# Redesigning an antibody Fv against the sulfurtransferase TusD

The target is TusD, a bacterial sulfurtransferase that helps relay sulfur for tRNA modification. The binder is an antibody Fv, a paired VH and VL.

Target, sulfurtransferase TusD: MARFVLSLHTPPSDHDSTQRIIKFAHACLAQGHTIDALFLYQNGIYHASTHFELASDELQIPMHWQQLADKNINLMLCVTAAEKRGLSTSQTGVFTVAGLAEFAMLASDADKWIQFK

Starting design, VH and VL: VH: QVQLVQSGAEVKKPGSSVKVSCKASGDSLSNYKISWVRQAPGQGLEWMGGILPMVDRTNYAPKFQDTVTITADKSTNTVYMEMRSLRSEDTAVYYCASRNVFGPVLELGGPWGQGTLVTVSS VL: QSALTQPASVSGSPGQSITISCTGTSSDVVNRDVISWYQQHPGKAPKLMIFDVSQRPSGVSNRFSGSKSGNTASLTISGLQVEDEADYYCSSKDSKGRGYVFGGGTKLTVL

Residues are numbered sequentially along each chain, not by an antibody scheme. Everything below, structures and outcomes alike, is computed by a structural model; the effects are plausible but have not been measured.

The site on TusD combines a helical stretch, Leu100 to Asp109, with the loop and strand that follow, Ala110 to Gln115, and the N-terminal Met1 and Ala2. It offers a greasy patch (Leu100, Ala101, Met105), an aromatic (Trp113) and charges of both signs (Asp109, Asp111, Lys112).

In the starting design, VH CDR2 covers the helix with Leu52, Met54 and Val55, while VH Arg57 forms a salt bridge with Asp109. In VH CDR3, Phe102 packs on Leu100, and Pro104 and Leu106 lie against the strand. VL Arg32 pairs with Asp111 and VL Arg98 with Asp109. VH Lys33 hydrogen-bonds to Ser108, and VL Lys93 to the backbone of Ala110.

## 1. VH Phe102, VH Leu106 and VL Arg32

This mutant has tyrosine in place of VH Phe102, isoleucine in place of VH Leu106 and tyrosine in place of VL Arg32. It ranks far worse than the starting design, which remains the working design. Phe102 packs on Leu100, Leu106 on Asp111, Lys112 and Trp113, and Arg32 pairs with Asp111. The model cannot place the mutant reliably, so its new contacts are unknown. Tyrosine has no positive charge to offer Asp111, which probably contributes.

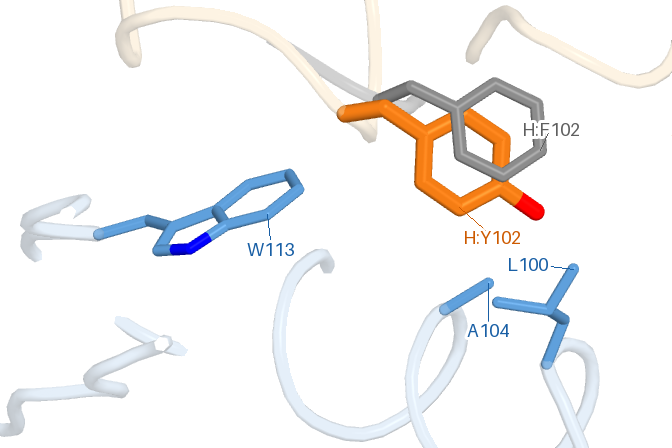
Close-up of tyrosine in place of VH Phe102, near target Leu100, Ala104 and Trp113; the old side chain is gray, the new one orange and the target's residues blue. Here and below, any dashes link polar atoms that lie close in one sampled model; the text goes by what most predictions agree on, which may be fewer bonds.

## 2. VH Leu52, VH Arg57, VL Arg32 and VL Val34

Here tyrosine replaces VH Leu52, valine VH Arg57, glutamate VL Arg32 and arginine VL Val34. The mutant is expected to be a much weaker binder, and the working design stands. Leu52 packs on Met105, Val34 on Asp111, and the two arginines each hold an aspartate. Valine cannot form a salt bridge, and glutamate brings a negative charge towards Asp111, a likely source of repulsion. No trustworthy pose shows where the new side chains go.

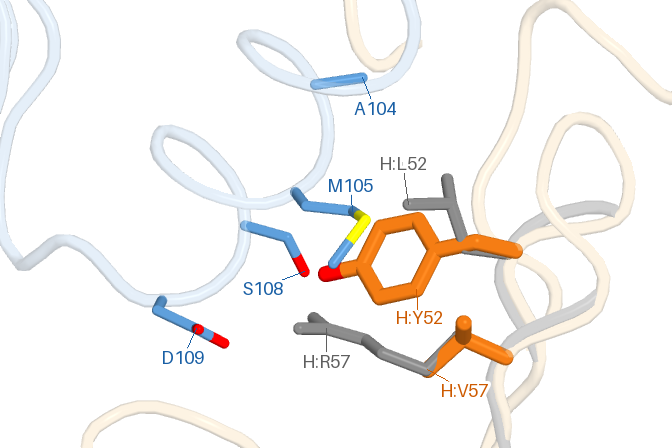
Close-up of tyrosine in place of VH Leu52 and valine in place of VH Arg57, laid onto the earlier design's pose, with target Ala104, Met105, Ser108 and Asp109.

## 3. VH Arg57, VH Gly103 and VH Leu106

With lysine in place of VH Arg57, lysine in place of VH Gly103 and phenylalanine in place of VH Leu106, the mutant scores far below the working design, which is kept. Lys57 preserves the positive charge facing Asp109, so charge alone does not explain the drop. Gly103 only grazes Trp113 and Gln115, whereas Leu106 packs on the strand; a bulkier side chain at either position may fit poorly. The binding pose is too uncertain to check.

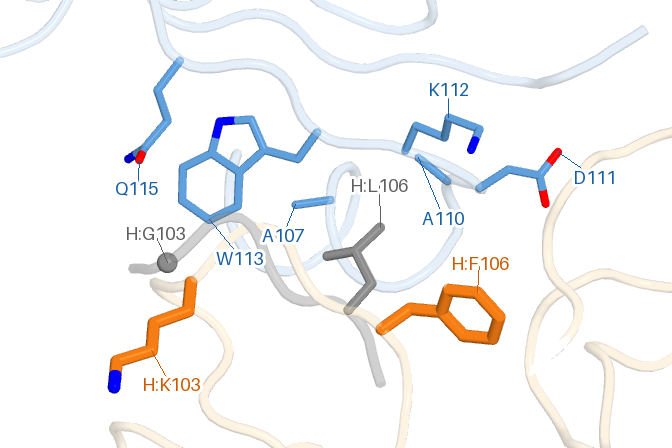
Close-up of phenylalanine in place of VH Leu106 and lysine in place of VH Gly103, with target Ala107, Ala110, Asp111, Lys112, Trp113 and Gln115.

## 4. VH Pro104, VH Leu106 and VL Gly97

Alanine in place of VH Pro104, threonine in place of VH Leu106 and glutamate in place of VL Gly97 make a poorer predicted binder, so nothing is carried forward. This time the pose is readable. Ala104 only brushes Trp113 and Gln115, where proline packs on both, and Thr106 trades Leu106's packing for a hydrogen bond to the backbone of Asp111. Glu97 finds no steady partner. VH Arg99 gains contacts with Ala107 and Ser108, but the hydrogen bonds of VH Lys33 and VL Lys93 disappear. Lost packing against the strand is a reasonable explanation.

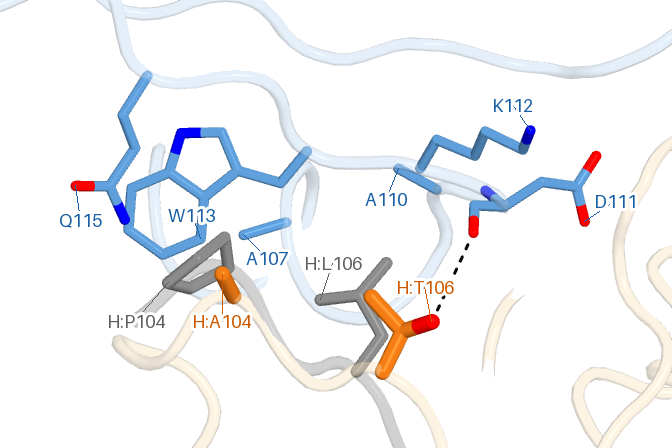
Close-up of threonine in place of VH Leu106 and alanine in place of VH Pro104, with target Ala107, Ala110, Asp111, Lys112, Trp113 and Gln115.

## 5. VH Pro104, VL Arg32 and VL Asp33

Leucine in place of VH Pro104, histidine in place of VL Arg32 and tyrosine in place of VL Asp33 give a mutant whose modelled interaction is much weaker; the working design is unchanged. Arg32 packs on Met1 and Asp111 and pairs with the latter, while Asp33 lies close to Lys112. Histidine is a less dependable positive charge than arginine, and tyrosine removes a negative one near a lysine, so weaker electrostatics may be to blame. The mutant has no reliable pose to confirm this.

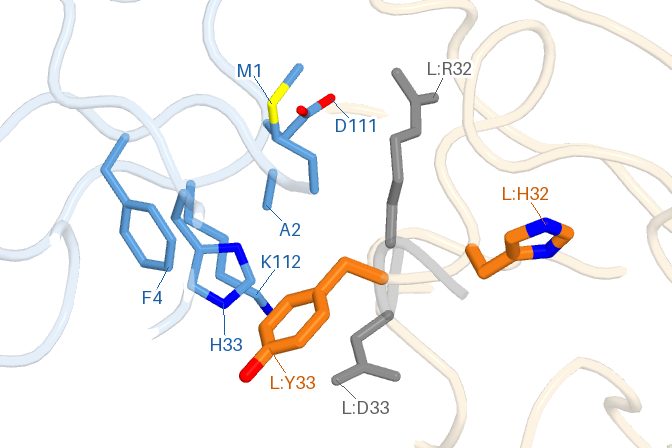
Close-up of tyrosine in place of VL Asp33 and histidine in place of VL Arg32, with target Met1, Ala2, Phe4, His33, Asp111 and Lys112.

## 6. VH Val55, VH Arg99, VH Phe102 and VL Arg32

This mutant carries isoleucine in place of VH Val55, serine in place of VH Arg99, valine in place of VH Phe102 and lysine in place of VL Arg32. It ranks far below the working design, which stays as it was. Val55 packs on Met105, Phe102 on Leu100, and Arg99 only skims Trp113. Valine is smaller than phenylalanine and not aromatic, so it probably covers Leu100 less well. With four mutations and no dependable pose, the blame cannot be divided.

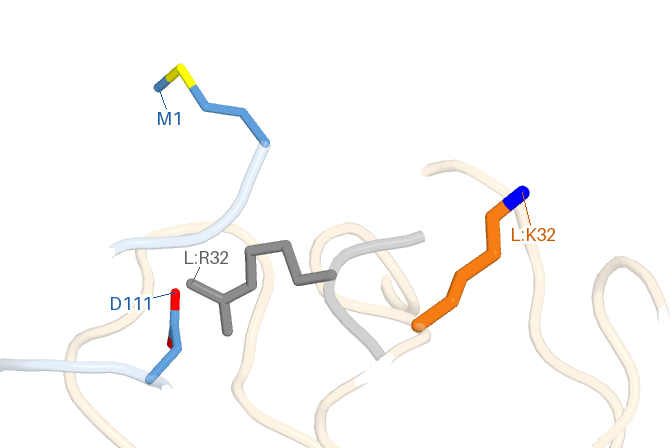
Close-up of lysine in place of VL Arg32, with target Met1 and Asp111.

## 7. VH Tyr32, VH Met54, VH Val55 and VL Lys96

Phenylalanine in place of VH Tyr32, isoleucine in place of VH Met54, alanine in place of VH Val55 and serine in place of VL Lys96 yield a better predicted binder. All four mutations enter the working design. Ile54 packs on Leu100 as well as Ala101, Ala55 still packs on Met105, and the backbone of Ser96 hydrogen-bonds to target Arg3. Residue 32 has no steady contact before or after. Broader greasy contact from Ile54 may help, though no mutation is tested alone.

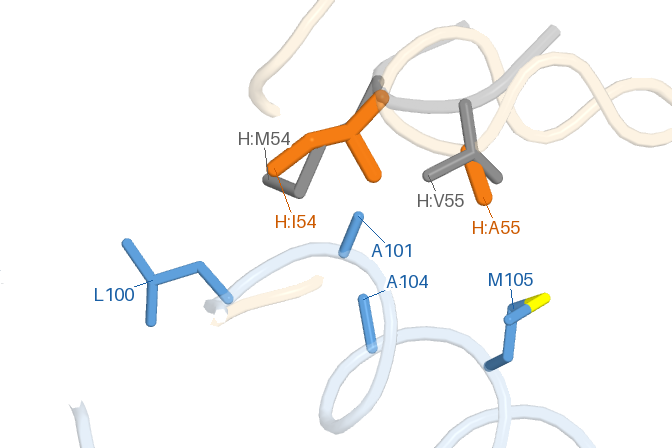
Close-up of isoleucine in place of VH Met54 and alanine in place of VH Val55, with target Leu100, Ala101, Ala104 and Met105.

## 8. VH Val101, VL Arg32, VL Asp33 and VL Arg98

Isoleucine replaces VH Val101, lysine VL Arg32, serine VL Asp33 and lysine VL Arg98. The mutant ranks worse, and the working design is retained. Lys32 loses the salt bridge with Asp111, and Ser33 loses the backbone hydrogen bond that Asp33 makes to Lys112. Lys98 still pairs with Asp109 but no longer packs on it. VL Asp52 picks up Lys112, apparently without making up for the losses. Ile101 makes only slight contact, as valine does.

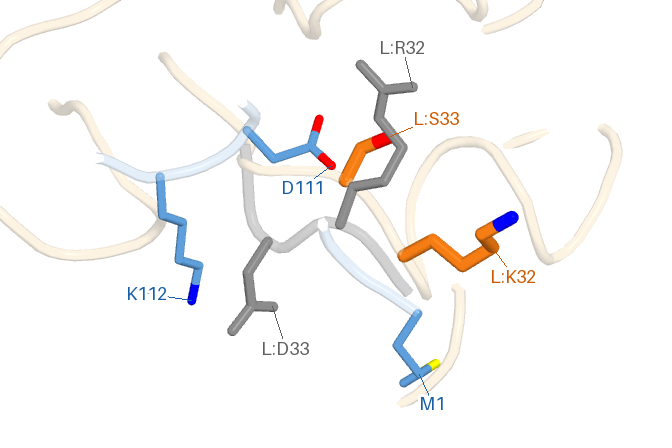
Close-up of lysine in place of VL Arg32 and serine in place of VL Asp33, with target Met1, Asp111 and Lys112.

## 9. VH Ile54, VH Arg57, VL Asn31 and VL Arg32

Valine in place of VH Ile54, lysine in place of VH Arg57, aspartate in place of VL Asn31 and tyrosine in place of VL Arg32 make a mutant expected to bind much more weakly. The working design does not change. In it, Ile54 packs on Leu100 and Ala101, Arg57 packs on Met105 besides pairing with Asp109, and Arg32 pairs with Asp111. Both charge changes in VL make the surface near Asp111 less positive, a plausible handicap. The mutant's own contacts cannot be read with confidence.

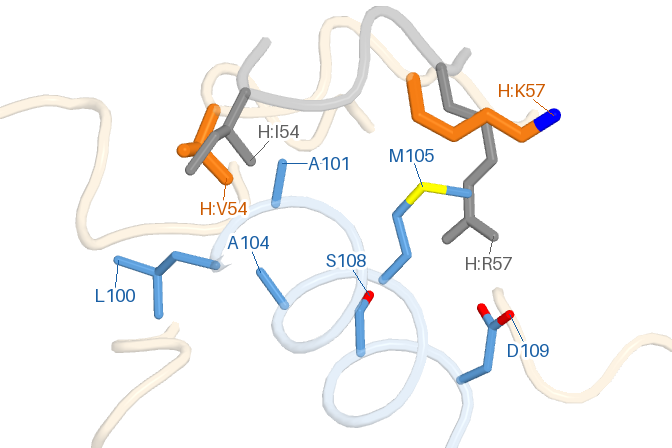
Close-up of valine in place of VH Ile54 and lysine in place of VH Arg57, with target Leu100, Ala101, Ala104, Met105, Ser108 and Asp109.

## 10. VH Val101, VL Asp33 and VL Arg98

With isoleucine in place of VH Val101, asparagine in place of VL Asp33 and asparagine in place of VL Arg98, the mutant scores far below the working design, which is kept. Asn33 retains the backbone hydrogen bond to Lys112, and Ile101 stays at the fringe. The visible change is at residue 98: arginine packs on Asp109 and pairs with it, whereas asparagine, which is uncharged, hardly reaches it. That loss is the likeliest reason.

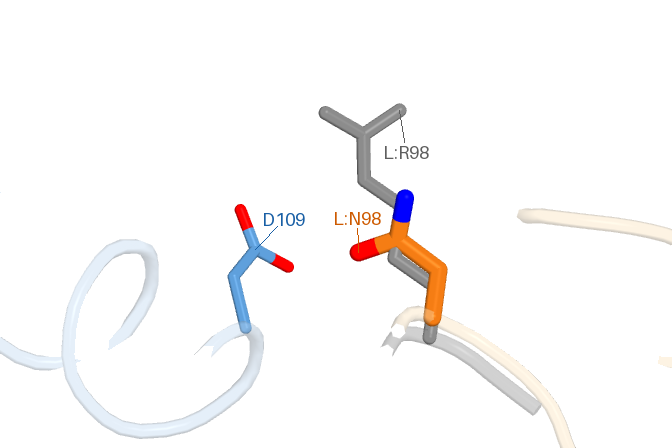
Close-up of asparagine in place of VL Arg98, with target Asp109.

## 11. VH Gly103, VH Leu106 and VL Pro57

Isoleucine in place of VH Gly103, proline in place of VH Leu106 and alanine in place of VL Pro57 strengthen the modelled interaction, and all three join the working design. Pro106 gives up Leu106's packing on Asp111 and Lys112, Ile103 merely grazes Trp113, and VL residue 57 has no steady contact in either version. The gains lie next door: VH Val101 now packs on Ala104, and VH Phe102 on Phe103 and Ala104. A reshaped CDR3 could account for this, but the responsible mutation is not isolated.

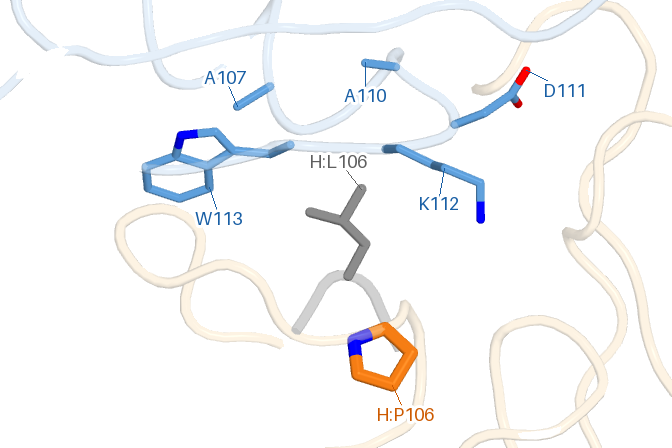
Close-up of proline in place of VH Leu106, with target Ala107, Ala110, Asp111, Lys112 and Trp113.

## 12. VH Lys33, VH Val105 and VL Asn31

Leucine in place of VH Lys33, isoleucine in place of VH Val105 and lysine in place of VL Asn31 leave the predicted ranking about level, so the working design stays put. Leu33 loses the hydrogen bond to Ser108, and VL Asp52 loses its salt bridge with Lys112. In return, VH Arg99 hydrogen-bonds to the backbone of Ala107. Residues 105 and 31 have no steady contact before or after. The gains and losses may simply offset each other.

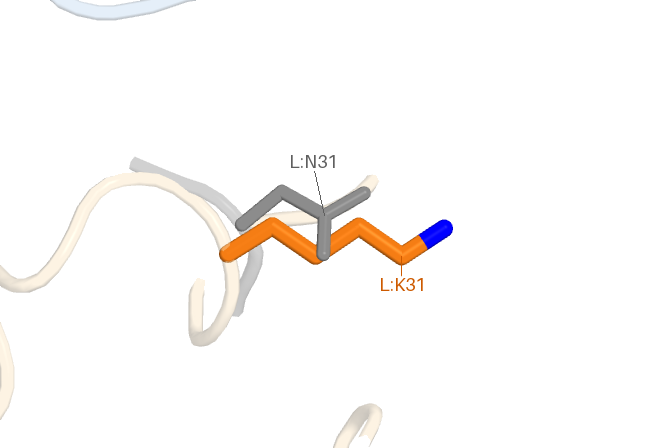
Close-up of lysine in place of VL Asn31, with no target residue close enough to be drawn.

## 13. VH Leu52, VH Ala55, VH Pro104 and VL Gly97

This mutant has glycine in place of VH Leu52, proline in place of VH Ala55, threonine in place of VH Pro104 and glutamate in place of VL Gly97. It is a far poorer predicted binder, and the working design remains. Leu52 packs on Ala104 and Met105, Ala55 on Met105, and Pro104 on Trp113 and Gln115. Glycine has no side chain with which to cover the helix, so lost greasy contact is a likely factor. The pose is too unsure to show more.

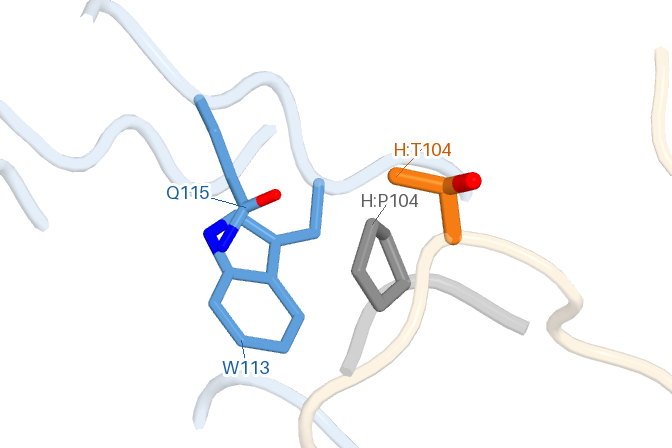
Close-up of threonine in place of VH Pro104, laid onto the earlier design's pose, with target Trp113 and Gln115.

## 14. VH Glu107, VL Asn31 and VL Asp52

Threonine in place of VH Glu107, lysine in place of VL Asn31 and serine in place of VL Asp52 produce a mutant that ranks better, and the working design takes on all three. None of the new side chains has a steady contact, and Ser52 gives up the salt bridge with Lys112. However, VL Asp33 now forms one with that same lysine, and VH Arg99 packs on Ser108 and hydrogen-bonds to the backbone of Ala107. These neighbouring gains may explain the improvement; which mutation prompts them is unclear.

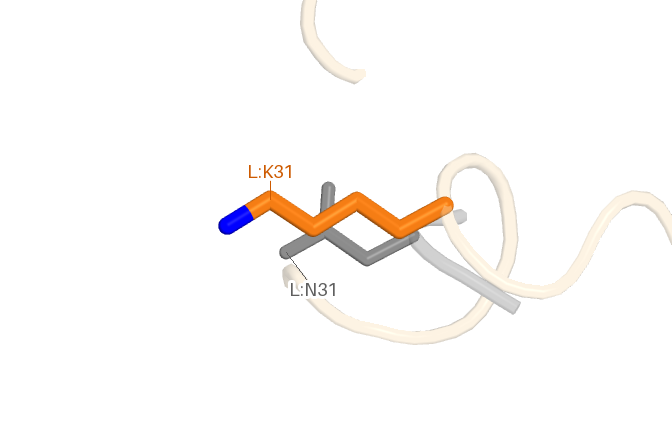
Close-up of lysine in place of VL Asn31, with no target residue close enough to be drawn.

## 15. VH Ile54, VH Arg57, VH Ile103 and VL Arg32

Methionine in place of VH Ile54, lysine in place of VH Arg57, aspartate in place of VH Ile103 and isoleucine in place of VL Arg32 lead to a much weaker modelled interaction. The working design is untouched. Met54 keeps the contacts of Ile54, and Asp103 still only grazes Trp113. Lys57, though, loses both Met105 and Asp109, and Ile32 loses Asp111. VL Lys31 steps in to pair with Asp111, but VL Asp33 lets go of Lys112. Losing two arginine salt bridges probably outweighs the one gained by Lys31.

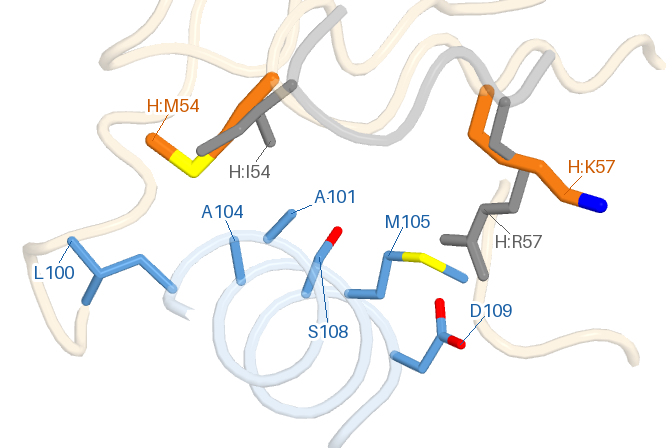
Close-up of methionine in place of VH Ile54 and lysine in place of VH Arg57, with target Leu100, Ala101, Ala104, Met105, Ser108 and Asp109.

## 16. VH Leu29, VH Ile103 and VH Val105

Isoleucine in place of VH Leu29, glycine in place of VH Ile103 and isoleucine in place of VH Val105 give a mutant that ranks worse than the working design, which is kept. Residues 29 and 105 have no steady contact in either form, and residue 103 only skims Trp113. Around them, VH Pro104 loses its packing on Trp113 and Gln115, and VL Arg32 its packing on Ala2, while VH Phe102 gains Trp113. Glycine's flexibility may loosen CDR3, though the contacts do not settle it.

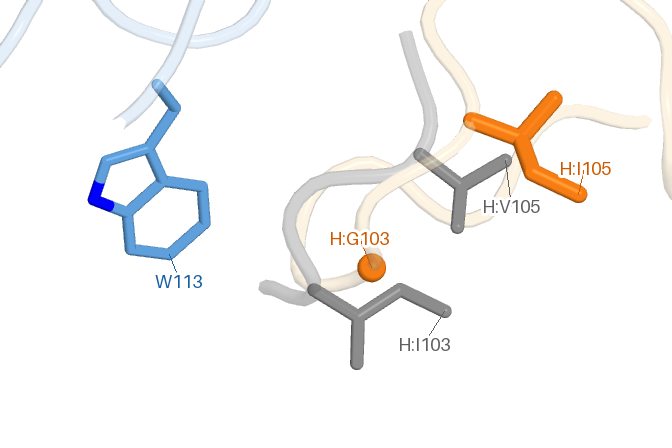
Close-up of glycine in place of VH Ile103 and isoleucine in place of VH Val105, with target Trp113.

## The final design

The best design is therefore mutant 14, which combines the mutations of mutants 7, 11 and 14. It is predicted to be a far stronger binder than the starting design.

Final design, VH and VL: VH: QVQLVQSGAEVKKPGSSVKVSCKASGDSLSNFKISWVRQAPGQGLEWMGGILPIADRTNYAPKFQDTVTITADKSTNTVYMEMRSLRSEDTAVYYCASRNVFIPVPTLGGPWGQGTLVTVSS VL: QSALTQPASVSGSPGQSITISCTGTSSDVVKRDVISWYQQHPGKAPKLMIFSVSQRASGVSNRFSGSKSGNTASLTISGLQVEDEADYYCSSKDSSGRGYVFGGGTKLTVL

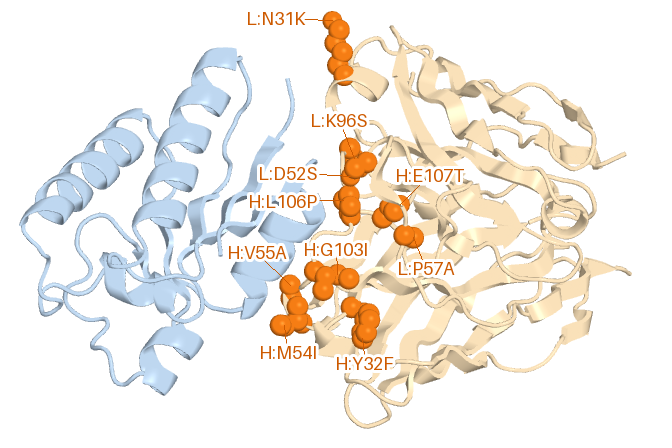
The whole final complex, with the target pale blue, the binder pale orange and the side chains that differ from the start shown as orange spheres.

## What TusD wants from a binder

The predictions favor arginines facing the target's acidic residues. VH Arg57 and VL Arg98 meet Asp109, and VL Arg32 meets Asp111. Every mutant that changes one of them ranks lower, including those with lysine, so positive charge alone does not seem sufficient. Those mutations always come with others, so the cost of each remains uncertain. VL Asp33 complements Lys112, and every mutant that replaces it also falls.

The helix favors compact greasy side chains: leucine at VH 52, isoleucine at VH 54 and alanine at VH 55. The case for isoleucine over methionine at 54 is weak, since both make the same contacts in the later design. In CDR3, Phe102 suits the patch around Leu100, and Pro104 suits Trp113 and Gln115; no replacement tried at either position appears in a better-ranked mutant.

VH 106 is a caution against counting contacts. Isoleucine, phenylalanine and threonine all appear in poorer mutants, yet proline, which touches nothing steadily, arrives with an improvement. VH Lys33 seems more dispensable, as leucine there accompanies no clear change. The things to avoid are losing the arginines, placing negative charge near Asp111, and trimming the greasy contacts on the helix.